# Exploring a nanobody interface with a bacterial tautomerase

The target is a tautomerase from Gammaproteobacteria, possibly a single domain of the enzyme: MPTLNVSCAPLQPLQRKRLALAFTRQLKALGAETAHCMVFFNPLPQDCVFSAGMPMPIADRDGTPAQFHVRITLSAARDRLAHQALAEGLHACLRRHYPNAFLYLQFEPILPEHVFFSAGAPLINAAHPQGNTDS

The starting binder is a nanobody: QVQLVESGGGMVQPGGSLRLSCAASGFDFEVQVMSWVRRAPGKGPEWVSVITPSGTLTSYADSVEGRFTISRDNAKNTLYLQMNSLKPEDTALYYCARYGVFSDRRFDYWGQGTQVTVSS

The site is largely helical. One patch of the target runs from Gln26 through Leu30 into a loop at Gly31 and Ala32. The other runs from Arg78 into a helix bearing hydrophobic Leu81 and acidic Glu88. The nanobody's CDR1 loop meets the first patch, CDR2 lies along the second, and CDR3 spans both.

Residues are numbered sequentially along each chain, without an antibody numbering scheme. All structures and changes in binding here are predictions, not measurements.

## Asp28 to Tyr

Changing the binder's Asp28 to Tyr is computed to be neutral, so the parent sequence, the best design so far, stays as it is. This CDR1 aspartate only grazes the target's Ala29, while tyrosine rests against it. The added contact seems too peripheral to matter.

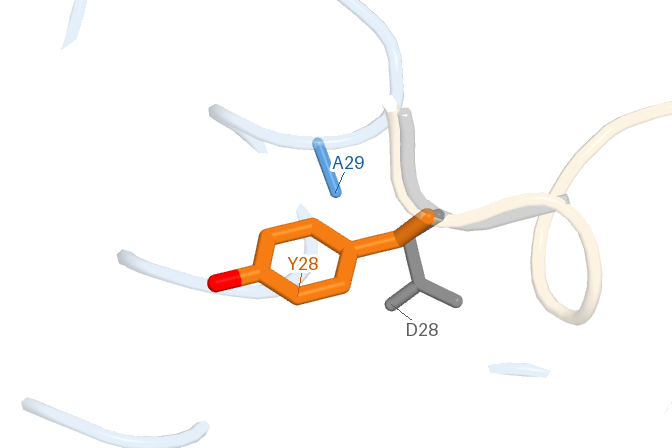
Asp28 to Tyr beside target Ala29, with the old side chain in gray, the new one in orange and the target in blue. Each close-up shows one of several predicted models, with close polar atoms joined by dashes; only those that persist from model to model count as bonds in the text.

## Val31 to Thr

Val31 to Thr, also in CDR1, is computed to be favorable and joins the parent sequence. Valine packs against the target's Gln26 and Ala29, whereas threonine hydrogen-bonds to Gln26 through its backbone. Elsewhere, binder Thr56 loses its hydrogen bond to target Glu88. Threonine keeps valine's branched shape but is more polar, which may suit the neighboring glutamine and let the loop settle differently.

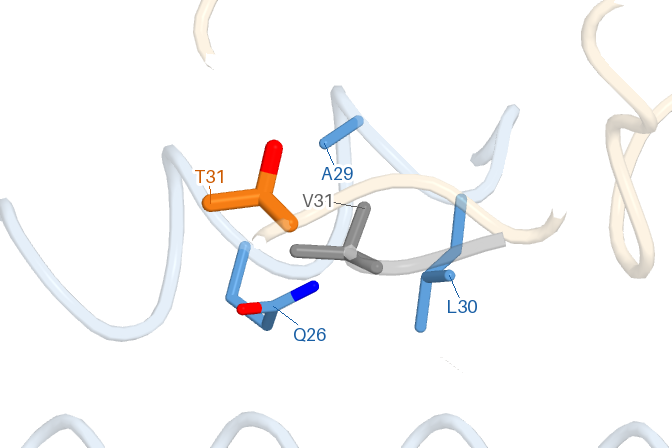
Val31 to Thr with target Gln26, Ala29 and Leu30.

## Thr52 to Tyr and Thr56 to Val

A variant combining Thr52 to Tyr and Thr56 to Val in CDR2 is computed to be strongly unfavorable. In the parent sequence, Thr52 sits against the target's Gln84, Ala85 and Glu88 and hydrogen-bonds to that glutamate, while Thr56 hardly reaches the helix. The variant cannot be placed reliably on the target. Crowding by tyrosine is plausible, but the two mutations are not separated here.

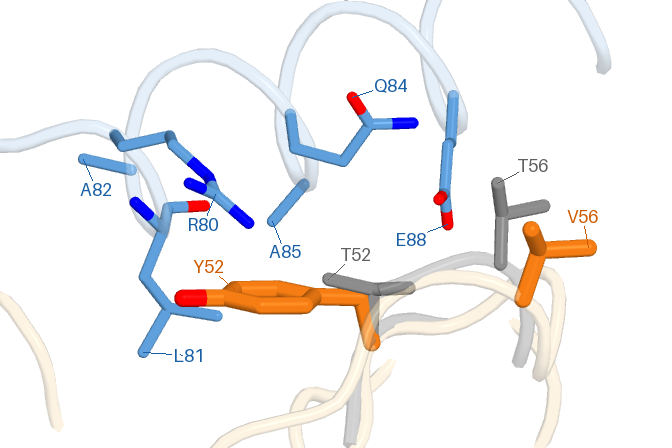
Thr52 to Tyr and Thr56 to Val, laid onto the parent pose near target Gln84, Ala85 and Glu88.

## Thr31 to Asn and Ser103 to Thr

Together, Thr31 to Asn in CDR1 and Ser103 to Thr in CDR3 are computed to be highly unfavorable. Beforehand, the backbone of Thr31 bonds to target Gln26, and Ser103 lies against target Gly31. Afterward, no dependable pose emerges. Both mutations keep a polar side chain, so altered shape at either position may be responsible.

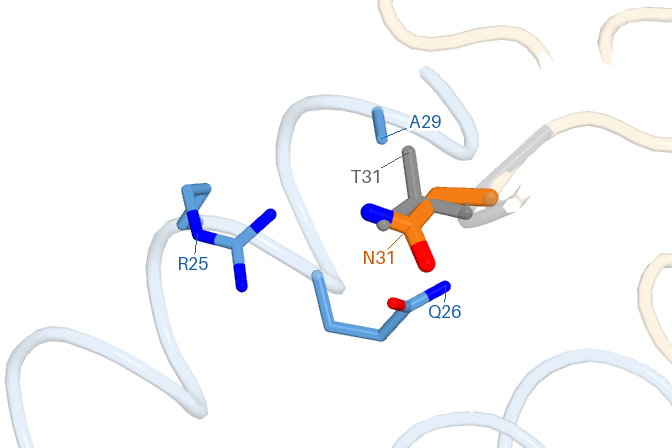
Thr31 to Asn with target Arg25, Gln26 and Ala29.

## Gln32 to Arg

The effect of Gln32 to Arg in CDR1 is computed to be strongly unfavorable. Arginine keeps glutamine's hydrogen bond to the backbone of target Ala29, but its packing shifts from Ala29 to Leu30. CDR3 gains contacts, including a hydrogen bond from Tyr99 to target Asp79. However, binder Thr31 loses its bond to target Gln26, and CDR2 loses packing against target Arg80 and Glu88. Accommodating the longer, charged side chain may disturb the fit across the site.

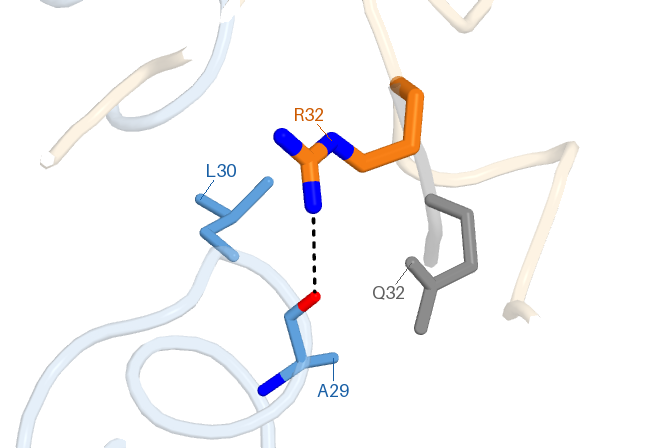
Gln32 to Arg beside target Ala29 and Leu30.

## Phe102 to Glu

Mutating Phe102 to Glu in CDR3 is computed to be unfavorable by a wide margin. The phenylalanine nestles among the target's Leu30, Gly31, Ala32, Leu74, Arg78, Ala82 and Leu86, with a backbone-to-backbone hydrogen bond to Leu30. The glutamate variant has no trustworthy pose. Burying a charge among leucines is probably too costly, even with an arginine nearby.

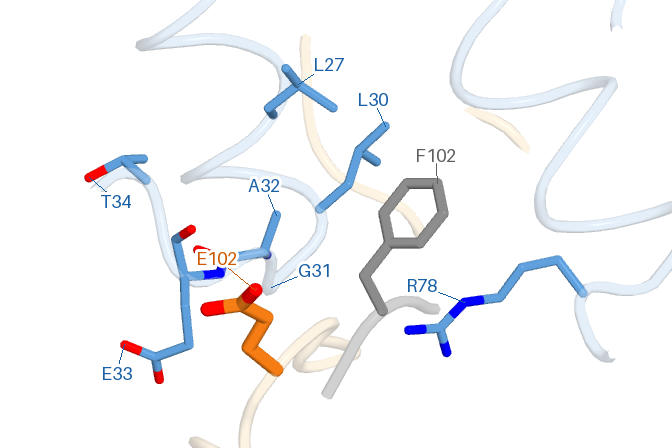
Phe102 to Glu, laid onto the parent pose near target Leu30, Gly31, Ala32 and Arg78.

## Gln32 to Arg and Phe102 to Leu

Pairing the binder mutations Gln32 to Arg and Phe102 to Leu is computed to be strongly unfavorable. The original residues hold the target's Ala29 and its leucine-lined pocket, respectively, and the variant's placement is uncertain. Leucine may fill that pocket less fully than a ring does. Since Arg32 already fares badly alone, though, leucine's own effect is unknown.

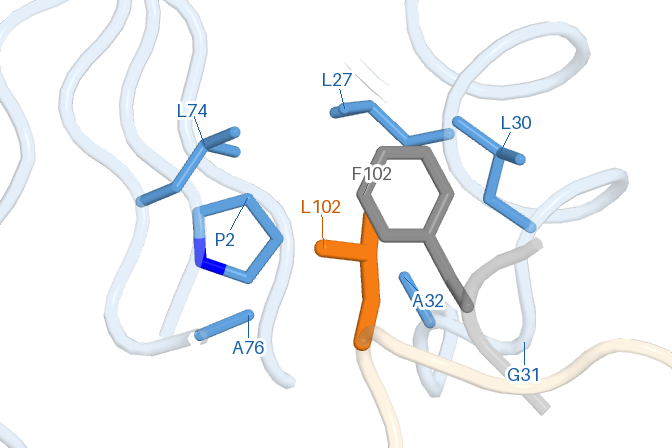
Phe102 to Leu with target residues including Leu27, Leu30 and Leu74.

## Leu57 to Val

Leu57 to Val in CDR2 is computed to be highly unfavorable. Leucine leans on the target's Arg80 and Gln84, whose side chains offer nonpolar carbon below their polar tips. With valine, the model finds no convincing arrangement. The shorter side chain, branched closer to the backbone, may be unable to reach that surface.

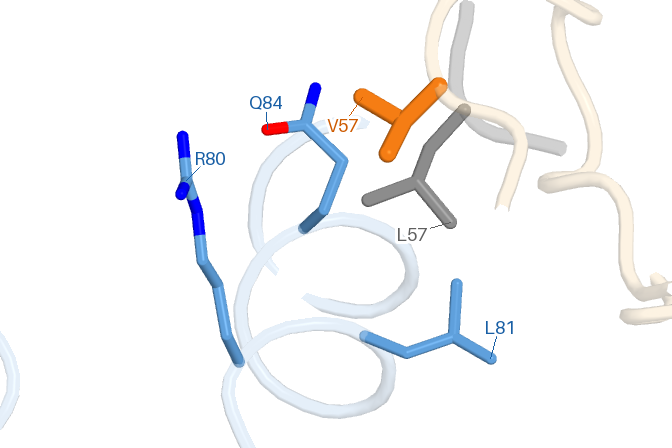
Leu57 to Val beside target Arg80, Leu81 and Gln84.

## Thr56 to Gly

Trimming Thr56 to Gly in CDR2 is computed to be favorable, and the mutation is carried forward alongside Thr31. Threonine only brushes the target's Gln84 and Glu88, while glycine makes a backbone hydrogen bond to Glu88. Binder Ser54 gives up its side-chain bond to that glutamate, and Thr31 gains packing against target Gln26. Glycine can adopt backbone angles that threonine cannot, which may help the loop turn toward the carboxylate.

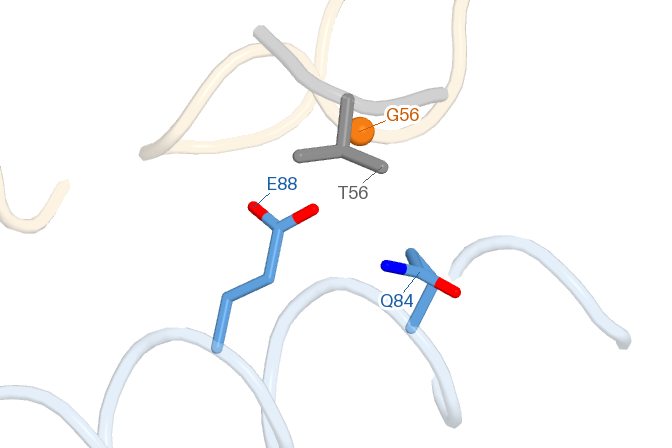
Thr56 to Gly with target Gln84 and Glu88.

## Thr52 to His

On this parent sequence, Thr52 to His in CDR2 is computed to be strongly unfavorable. Threonine fits against the target's Gln84 and Ala85 while hydrogen-bonding to Glu88, and the histidine variant yields no reliable complex. Histidine can also form hydrogen bonds, so its bulk and geometry are the likelier problem, consistent with the earlier tyrosine variant.

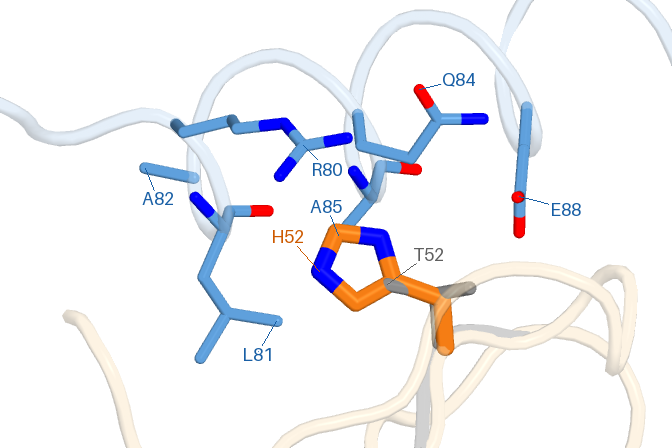
Thr52 to His, laid onto the parent pose near target Gln84, Ala85 and Glu88.

## Leu57 to Trp and Tyr99 to Phe

The combination of Leu57 to Trp in CDR2 and Tyr99 to Phe in CDR3 is computed to be unfavorable. Tryptophan retains contact with the target's Arg80 and Gln84 and adds Leu81, which phenylalanine touches just as tyrosine does. Binder Ser54 regains its bond to target Glu88, and binder Arg105 forms a salt bridge with target Asp79. These gains do not explain the outcome, and neither mutation can be singled out.

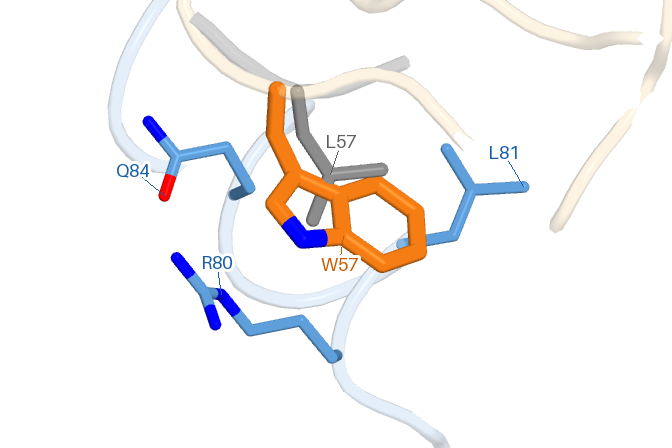
Leu57 to Trp with target Arg80, Leu81 and Gln84.

## Gln32 to Ile

Switching Gln32 to Ile in CDR1 is computed to be very unfavorable. Isoleucine still touches target Ala29, but its hydrocarbon side chain cannot hydrogen-bond to that residue's backbone. Binder Phe102 also loses contact with target Leu86, and a new salt bridge from binder Asp28 to target Arg96 apparently fails to compensate. Taken with the arginine result, this suggests that both glutamine's hydrogen bond and its fit matter.

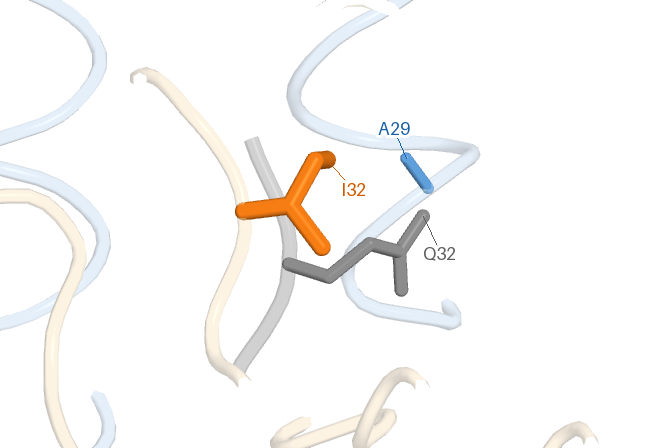
Gln32 to Ile beside target Ala29.

## Thr52 to Tyr and Val101 to Trp

With Thr52 to Tyr in CDR2 and Val101 to Trp in CDR3, the change is computed to be strongly unfavorable. In the parent sequence, Thr52 bonds to target Glu88. Val101 sits among the target's Leu30, Leu81 and Ala82, its backbone bonded to that of Leu30. The variant has no credible pose. Either large ring could plausibly crowd a space fitted to a small residue.

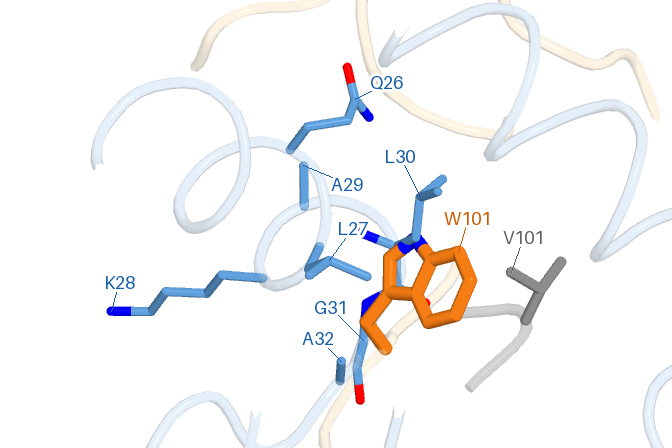
Val101 to Trp, laid onto the parent pose near target Gln26 through Ala32.

## Pro53 to Leu and Gly100 to Leu

Introducing Pro53 to Leu in CDR2 and Gly100 to Leu in CDR3 is computed to be favorable, and both enter the parent sequence. Leu53 keeps proline's contact with target Ala85 and adds packing and a backbone hydrogen bond to Glu88. Unlike proline, leucine has a backbone NH to donate. Leu100 covers the target's Leu30 and Gly31, where glycine scarcely reaches Leu30.

Elsewhere, binder Ser54 trades packing for a hydrogen bond with target Glu88, and Leu57 reaches target Leu81. Binder Glu30 loses a salt bridge to target Arg96, and Thr31 loses its packing against target Gln26. Both new leucines look useful, but their contributions cannot be separated.

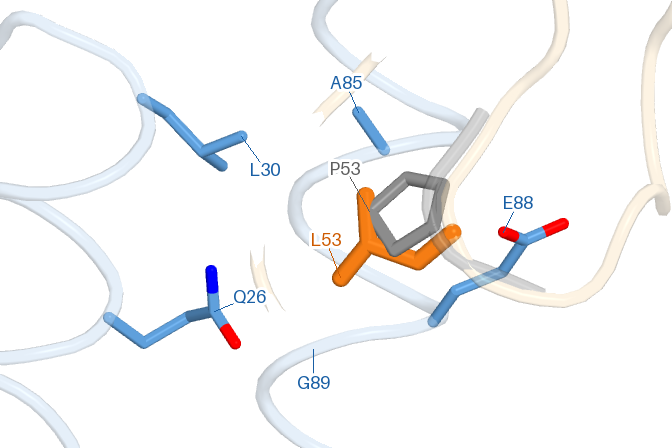
Pro53 to Leu with target residues including Ala85, Glu88 and Gly89.

## Leu53 to Lys

Leu53 to Lys in CDR2 is computed to be strongly unfavorable. Lysine preserves the packing and backbone bond to target Glu88, but leaves Ala85 for Gly89, while binder Val101 picks up contact with Ala85. No salt bridge to the glutamate appears. The variant may therefore give up hydrophobic packing without finding a partner for its new charge.

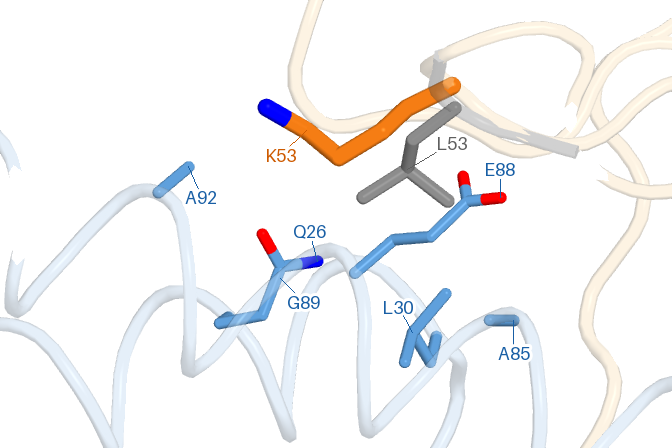
Leu53 to Lys near target Ala85, Glu88, Gly89 and Ala92.

## The final design

The best design carries Val31 to Thr, Pro53 to Leu, Thr56 to Gly and Gly100 to Leu: QVQLVESGGGMVQPGGSLRLSCAASGFDFETQVMSWVRRAPGKGPEWVSVITLSGGLTSYADSVEGRFTISRDNAKNTLYLQMNSLKPEDTALYYCARYLVFSDRRFDYWGQGTQVTVSS

Relative to the start, this set is computed to be strongly favorable, and the interface is predicted with confidence.

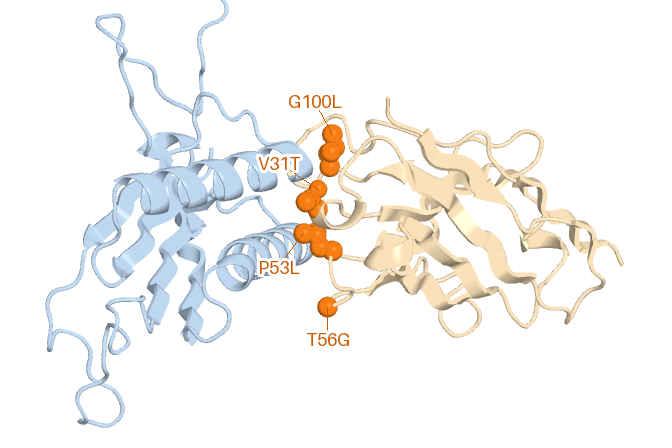
The final complex, with the target in pale blue, the binder in pale orange and the side chains that differ from the start as orange spheres.

## What this target wants from a binder

The predictions favor a hydrophobic CDR3 bridging the two patches. Binder Phe102 fills the pocket lined by target Leu30, Leu74 and Leu86, while Leu100 and compact Val101 cover Leu30. The binder's Val50, Leu57 and Tyr99 gather around target Leu81, with leucine preferred over valine at position 57.

Around target Glu88, they favor hydrogen bonds from CDR2, supplied by the small hydroxyl side chains of Thr52 and Ser54 and the backbones of Leu53, Ser54 and Gly56. In CDR1, they favor Thr31 beside target Gln26 and a neutral, polar Gln32 bonded to the backbone of target Ala29.

They argue against a ring at binder position 52, arginine or isoleucine at 32, lysine at 53 and glutamate at 102. Extra contacts alone do not guarantee better predicted binding: the favored designs preserve both the hydrophobic core and the close polar fit around it.